Researcher: A cysteine on a strand of the target, an ATP-binding protein from Bacteroidales, sits in the middle of this site, with a helix and loops nearby.

The target sequence is: LLYVKAFIERMIELARHQNPCDTICFHTEISPADLILYADENLIAQVVINLLKNAIQAIGSQPDGRIELRAYCNDMEEIWIEIKNNGPEIPSEIAEHIFIPFFTTKENGSGIGLSISRQIMRLSGGSLTLLREKETTFILKFK

The starting nanobody is: EVQLVESGGGVVQPGGSLRLSCVASRITSKYWSMAWYRQTPGNQRDWLATINSEGRTKYADSVKGRFTVSRDNAKNTVYLQMNSLRPEDTALYYCRDNSTNYWGQGTLVTVSS

Computed backbone of the complex, before any changes:
Amino acid sequence: LLYVKAFIERMIELARHQNPCDTICFHTEISPADLILYADENLIAQVVINLLKNAIQAIGSQPDGRIELRAYCNDMEEIWIEIKNNGPEIPSEIAEHIFIPFFTTKENGSGIGLSISRQIMRLSGGSLTLLREKETTFILKFK
Amino acid sequence: EVQLVESGGGVVQPGGSLRLSCVASRITSKYWSMAWYRQTPGNQRDWLATINSEGRTKYADSVKGRFTVSRDNAKNTVYLQMNSLRPEDTALYYCRDNSTNYWGQGTLVTVSS
Repeated sequence: LLYVKAFIERMIELARHQNPCDTICFHTEISPADLILYADENLIAQVVINLLKNAIQAIGSQPDGRIELRAYCNDMEEIWIEIKNNGPEIPSEIAEHIFIPFFTTKENGSGIGLSISRQIMRLSGGSLTLLREKETTFILKFK
Repeated sequence: EVQLVESGGGVVQPGGSLRLSCVASRITSKYWSMAWYRQTPGNQRDWLATINSEGRTKYADSVKGRFTVSRDNAKNTVYLQMNSLRPEDTALYYCRDNSTNYWGQGTLVTVSS
């Protein structure tokens, strides 16, 4: 059982401590404020930390860097956690490949973080998807 | 709604100093970031400096060493101290709340003898 607001705040603090984030700002929107999620905290933390690390790295030294975390219960009574960043868009030609094990466009990347994150979400009864509208958004969907 | 109000612009001679202020109506995020930009007619806004809620700062190369960004969290205010001003620093100066993408209305700085 997770209290989503406190969990997200801990994840942000951990990610900022573990990664050089320069002047990147973080914005959170948790609705309702007392939102509860039934999931393994350690497993979901691995997913969220990996996604935050990716967002920080994508933004890099961008002067207006922003990461937005939203969590809510949708109309289908599913809990979604969205992690959005305003870094460079993921090109369409690689978007289909980012979840493939060992795929990476980073010099120091192993290419397993997103594939493991997707597998953790499947094992948790949910999914991890990429939405490429205006800004890059990864969505953790829980049933 | 967040409103940003810049002030402190004016006319100054080359080599002079000015301190700009940006007052925010409220804080919208624990992890906020605010930035200063400037714009000359016919050009895009140029980023100058950023400061975040922890006091970390970053500067564009063109102003590094001459401009200093600072904050007063009790007043929801960030400042831009501009030293050793040059005629090319003449511009309309804006602050921006990067957490919500709100902009201020701008304050005019003119560097002229």

How do they meet?

Modeller: The structures and binding effects, however plausible, are computed rather than measured. With each chain numbered sequentially, that cysteine is Cys25. The binder's CDR1 lies against target Phe26 and the helix, CDR2 covers Asp22 and Thr23, and CDR3 reaches Cys25 and Asp64. Each candidate is built on and compared with the incumbent, the best design so far.

Researcher: What does R56S+S99P do to the binder?

Modeller: Arg56 in CDR2 grazes target Asp22 and Thr23, while Ser99 in CDR3 rests against Cys25. The pair is predicted to be severely damaging. No reliable binding arrangement emerges, and the blame cannot be divided between the substitutions.

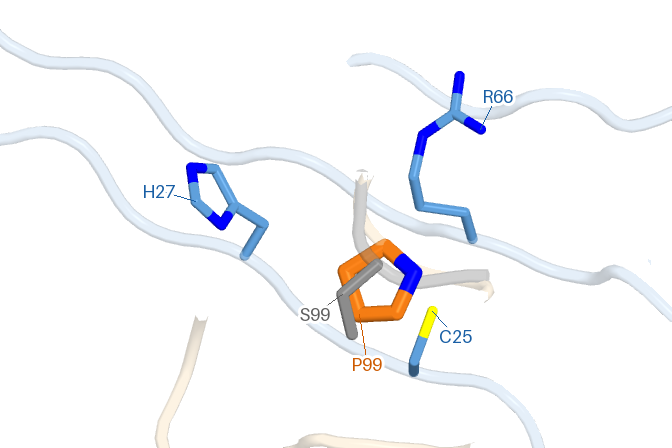
S99P is overlaid on the earlier pose near Cys25, His27 and Arg66, with the old side chain gray, the new one orange and target residues blue. Throughout, dashed lines are the polar contacts of just the one model drawn; the discussion ignores those that don't recur across predictions.

Researcher: And S99A alone, at that contact with target Cys25?

Modeller: It is a far poorer predicted binder, with no dependable placement. The serine hydroxyl may support the loop in this sequence context, but the contacts do not show how.

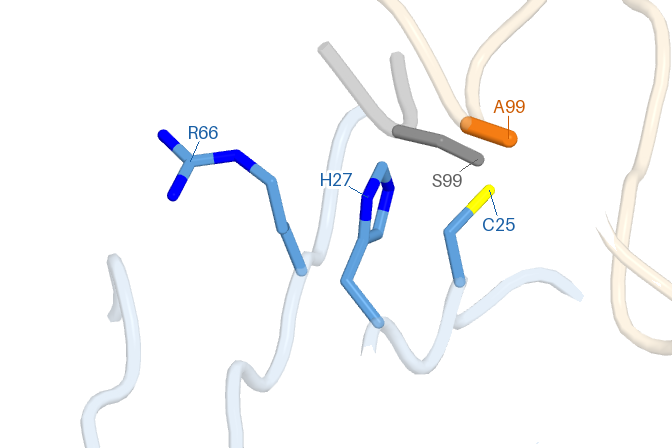
S99A is shown with target Cys25, His27 and Arg66.

Researcher: What about Y31W in CDR1?

Modeller: Tyr31 lies against target Ile12, Arg16 and Phe26, and shares a backbone hydrogen bond with Phe26. The modelled interaction gets stronger, and this becomes the incumbent. Tryptophan keeps those contacts, extends over Glu9 and Glu13, and hydrogen-bonds to Glu13. Its larger ring probably covers the helix face better while offering an NH to an acidic neighbor.

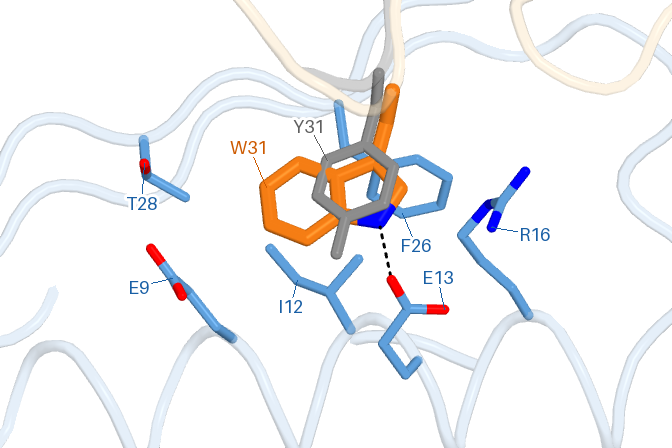
Y31W is shown with target Glu9, Ile12, Glu13, Arg16 and Phe26.

Researcher: How does T28Y fare in the same loop?

Modeller: Binder Thr28 only brushes target His27. The predicted effect is strongly negative, and the complex becomes uncertain. So slight a contact explains little, though a bulky ring might disturb CDR1.

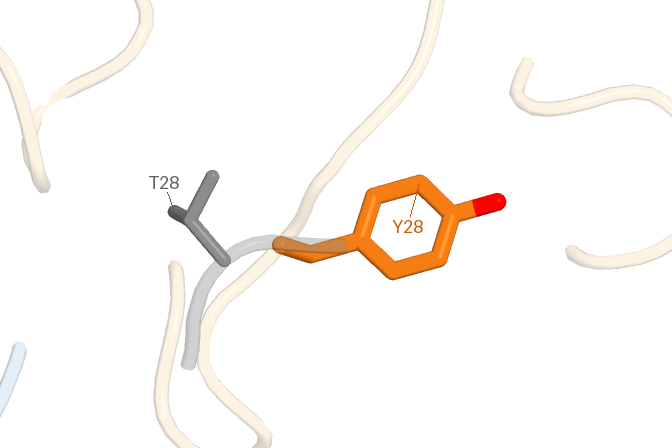
T28Y is shown with no target residue close enough to draw.

Researcher: And S33G?

Modeller: Binder Ser33 hydrogen-bonds to the backbone of target Thr23 and leans on Cys25. Glycine is computed to be highly unfavorable, leaving no trustworthy pose. Removing the side chain presumably sacrifices that bond and loosens CDR1.

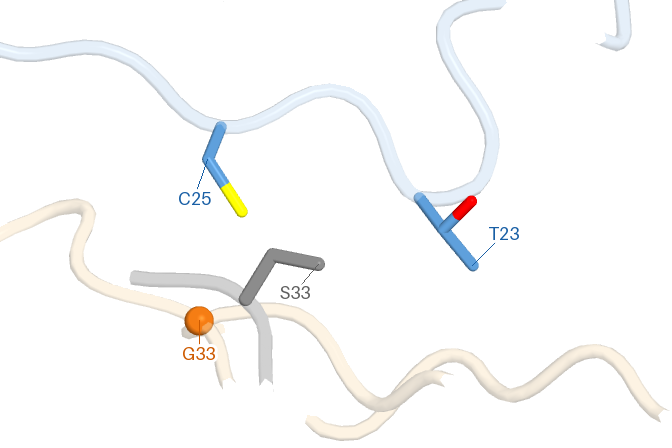
S33G is shown with target Thr23 and Cys25.

Researcher: What happens with T28Y+S99A?

Modeller: That replaces binder Thr28, marginally touching target His27, and Ser99, against Cys25. The modelled interaction gets much weaker. With no settled pose, neither substitution appears to compensate for the other.

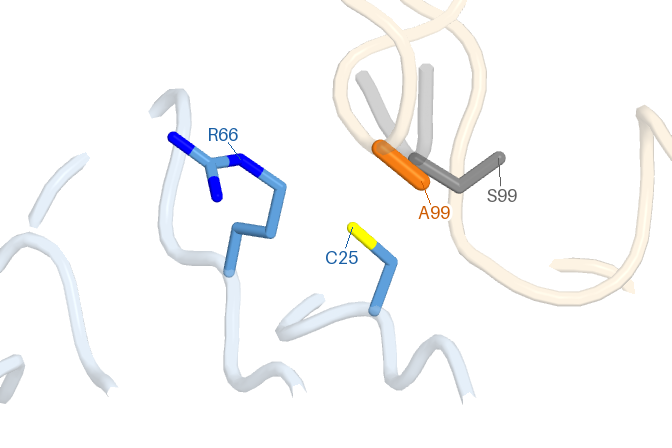
S99A is overlaid on the earlier pose beside target Cys25 and Arg66.

Researcher: What does E54S do in CDR2?

Modeller: Glu54 forms a salt bridge with target Arg16. The candidate is a poorer predicted binder. Serine still hydrogen-bonds to Arg16, but a neutral hydroxyl probably cannot replace the attraction between opposite charges.

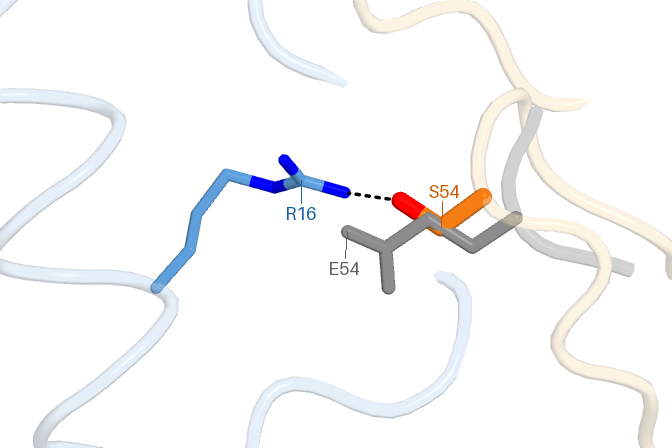
E54S is shown with target Arg16.

Researcher: And N52Y+K58L, also in CDR2?

Modeller: Both original residues contact target Thr23. Asn52 also hydrogen-bonds to the Asp22 backbone, while Lys58 pairs with Asp22's charge and bonds to the Ser61 backbone. The predicted effect is sharply negative, with no credible docking. Lost polar contacts or added bulk could be responsible, but neither substitution is isolated.

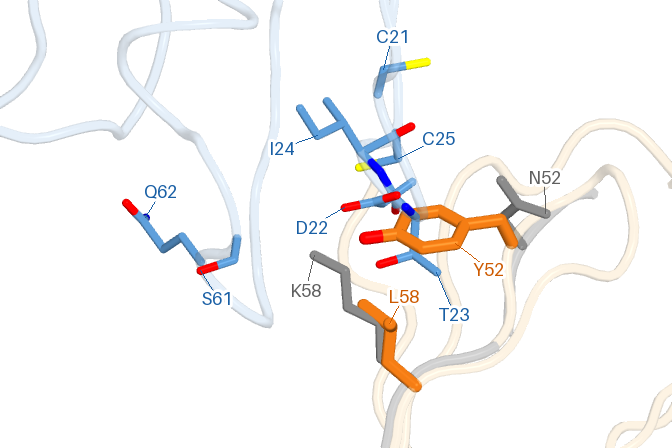
N52Y+K58L is overlaid on the earlier pose near target Asp22, Thr23 and Ser61.

Researcher: How about R96N in CDR3?

Modeller: Arg96 makes a salt bridge to target Asp64. Asparagine is predicted to be very damaging, and the binder cannot be placed reliably. It likely lacks the reach and the charged guanidinium group that suit this position.

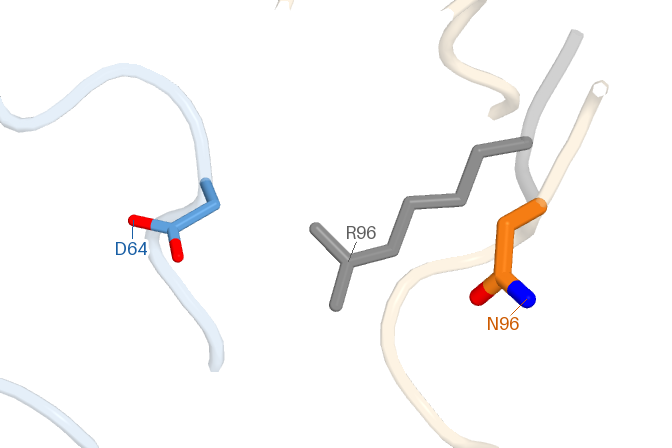
R96N is shown with target Asp64.

Researcher: What if S99V replaces the serine against target Cys25?

Modeller: It is computed to be very unfavorable, again without a convincing pose. Branching may crowd the loop, although size alone cannot explain this position, since alanine also fares badly as a single substitution.

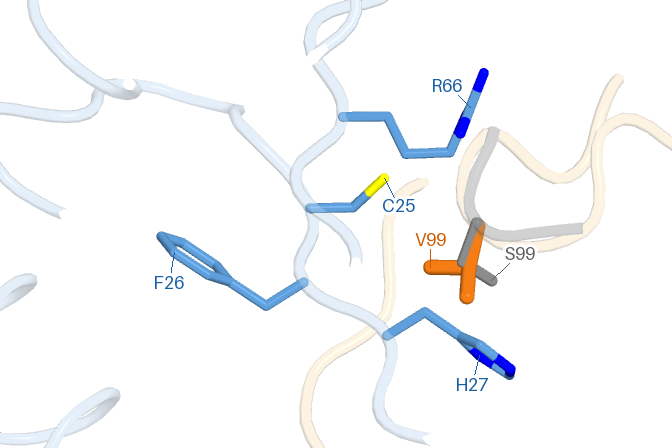
S99V is overlaid on the earlier pose near target Cys25, Phe26, His27 and Arg66.

Researcher: And T50I in CDR2?

Modeller: Thr50 sits against target Thr23 and hydrogen-bonds to the Pro63 backbone. Isoleucine is predicted to be tolerated, with essentially no change, so the incumbent keeps threonine. The Thr23 contact survives without the hydrogen bond, suggesting that the bond is dispensable or offset by nonpolar packing.

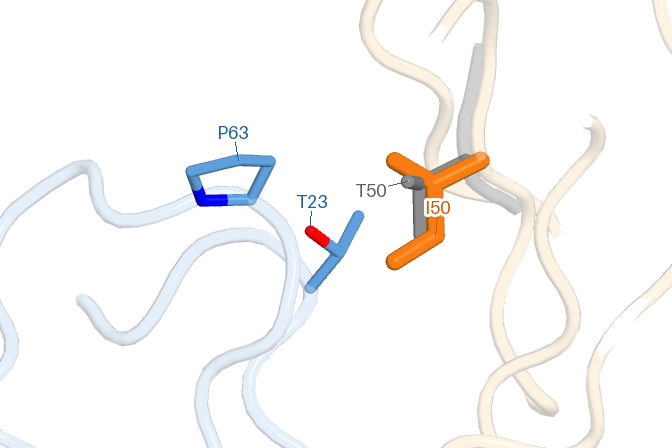
T50I is shown with target Thr23 and Pro63.

Researcher: What comes of S99A+N101D?

Modeller: In CDR3, Ser99 touches target Cys25, and Asn101 has no persistent target contact. The pair is predicted to be advantageous, and both join Y31W in the incumbent. Ala99 merely skims Cys25 and Arg66, and Asp101 finds no steady partner, so the contacts do not explain the gain. Aspartate might alter the loop's shape or charge balance so that alanine fits, but no candidate tests N101D alone.

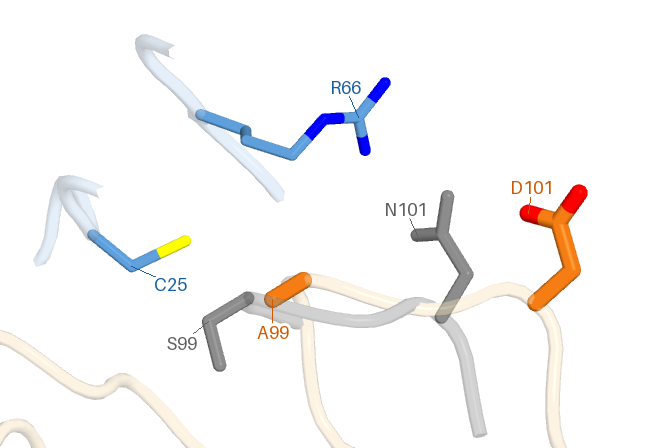
S99A+N101D is shown with target Cys25 and Arg66.

Researcher: What about T50N, where threonine contacts target Thr23 and the Pro63 backbone?

Modeller: That is a much poorer predicted binder, with no well-defined complex. Threonine and isoleucine both branch at the beta carbon and asparagine does not, so shape seems to matter more here than hydrogen bonding.

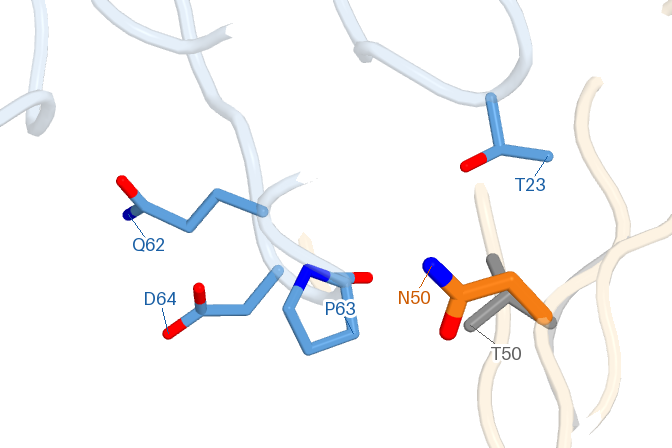
T50N is overlaid on the earlier pose near target Thr23, Gln62, Pro63 and Asp64.

Researcher: And N98I in CDR3?

Modeller: Asn98 rests on target Asp64, and its backbone hydrogen-bonds to Arg66. The predicted effect is positive, and the substitution is carried forward. Isoleucine keeps both contacts and reaches Cys25, whose fairly nonpolar side chain plausibly suits a hydrocarbon neighbor. Elsewhere, binder Arg56 settles against target Thr23 and binder Ala99 against His27, while binder Ser33 loses its packing with Cys25.

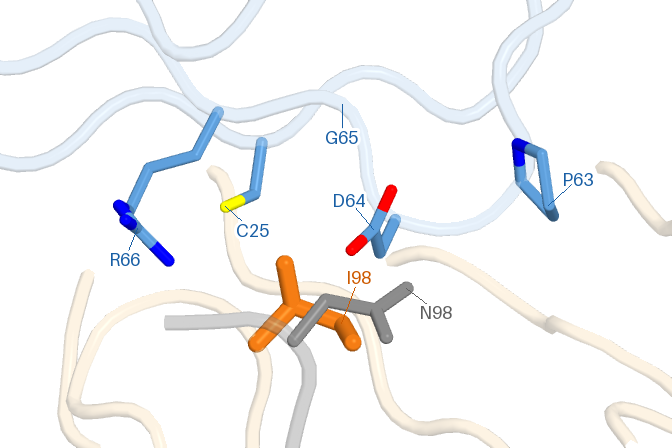
N98I is shown with target Cys25, Asp64 and Arg66.

Researcher: How does R56S do by itself?

Modeller: Binder Arg56 now lies against target Asp22 and Thr23. With serine, the modelled interaction gets weaker. It scarcely reaches Thr23, and binder Lys58 loses its salt bridge to Asp22. The long arginine may both cover this loop and help organize its neighbors.

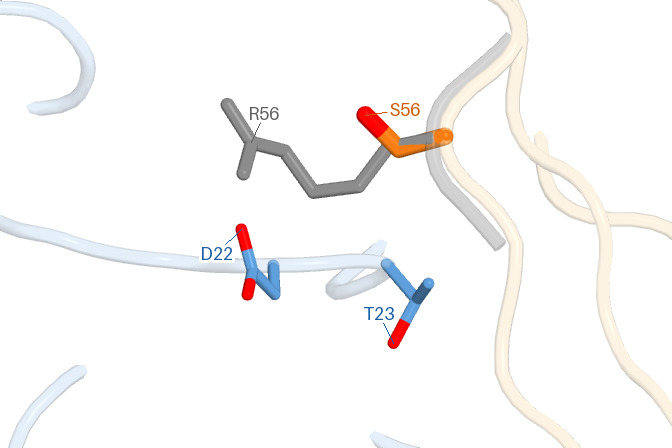
R56S is shown with target Asp22 and Thr23.

Researcher: What about R96K?

Modeller: Binder Arg96 pairs with target Asp64, close to the like charge of Arg66. Lysine is computed to be strongly unfavorable. It retains the salt bridge, though binder Arg56 loses its packing with target Thr23. The contacts hardly account for so large a drop, but with asparagine also damaging, arginine's particular geometry appears to matter beyond its charge.

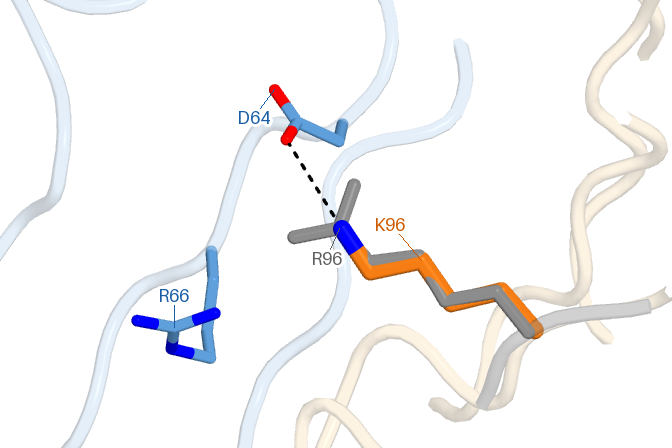
R96K is shown with target Asp64 and Arg66.

Researcher: And T57N in CDR2?

Modeller: Thr57 makes only glancing contact with target Thr23. The predicted effect is about neutral, and the incumbent stays. Asparagine is similarly peripheral. Binder Lys58 gains a hydrogen bond to the target's Gln62 backbone, while binder Asn52 loses its Asp22 and Thr23 contacts and Arg56 its packing with Asp22. These shifts may roughly cancel.

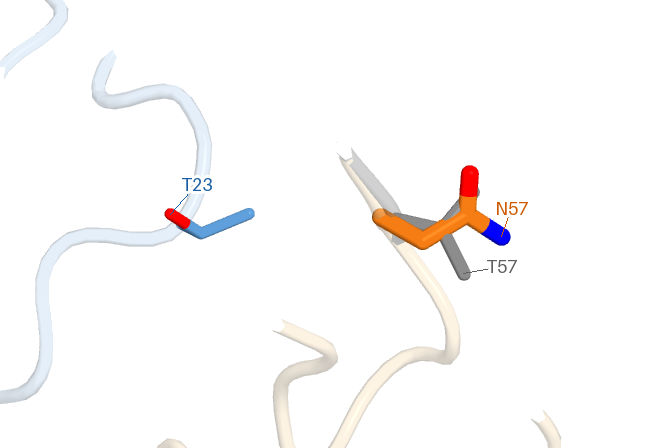
T57N is shown with target Thr23.

Researcher: Which design comes out best overall?

Modeller: Y31W+N98I+S99A+N101D is a far better predicted binder than the start, with a confidently modelled interface.

Its sequence is: EVQLVESGGGVVQPGGSLRLSCVASRITSKWWSMAWYRQTPGNQRDWLATINSEGRTKYADSVKGRFTVSRDNAKNTVYLQMNSLRPEDTALYYCRDIATDYWGQGTLVTVSS

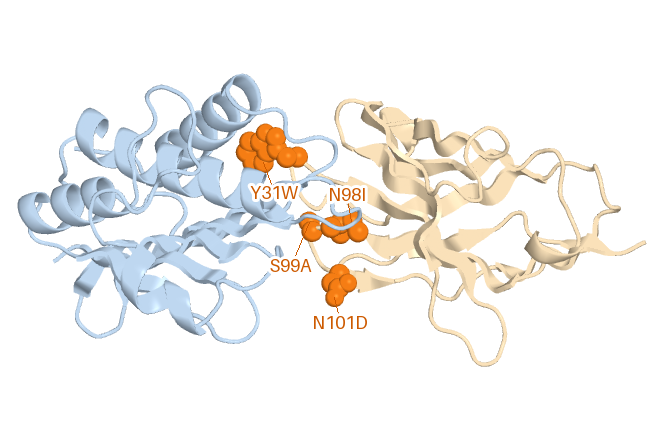
The final complex shows the target in pale blue, the binder in pale orange and the side chains that differ from the start as orange spheres.

Researcher: What does this target want from a binder?

Modeller: The predictions favor tryptophan at binder position 31, against the target's helix and Phe26, and isoleucine at 98, against Cys25. Around that packing they favor complementary charges: binder Glu54 for target Arg16, Arg56 and Lys58 near Asp22, and specifically arginine at 96 for Asp64. Serine suits binder position 33, and a beta-branched residue suits 50, both beside target Thr23. Binder Ala99 is favored only in the company of Asp101.

They argue against tyrosine at 28, glycine at 33, asparagine at 50, and shortening 54 or 56 to serine. They also disfavor N52Y+K58L, alanine or valine at 99 as a lone substitution, and treating lysine as a stand-in for Arg96.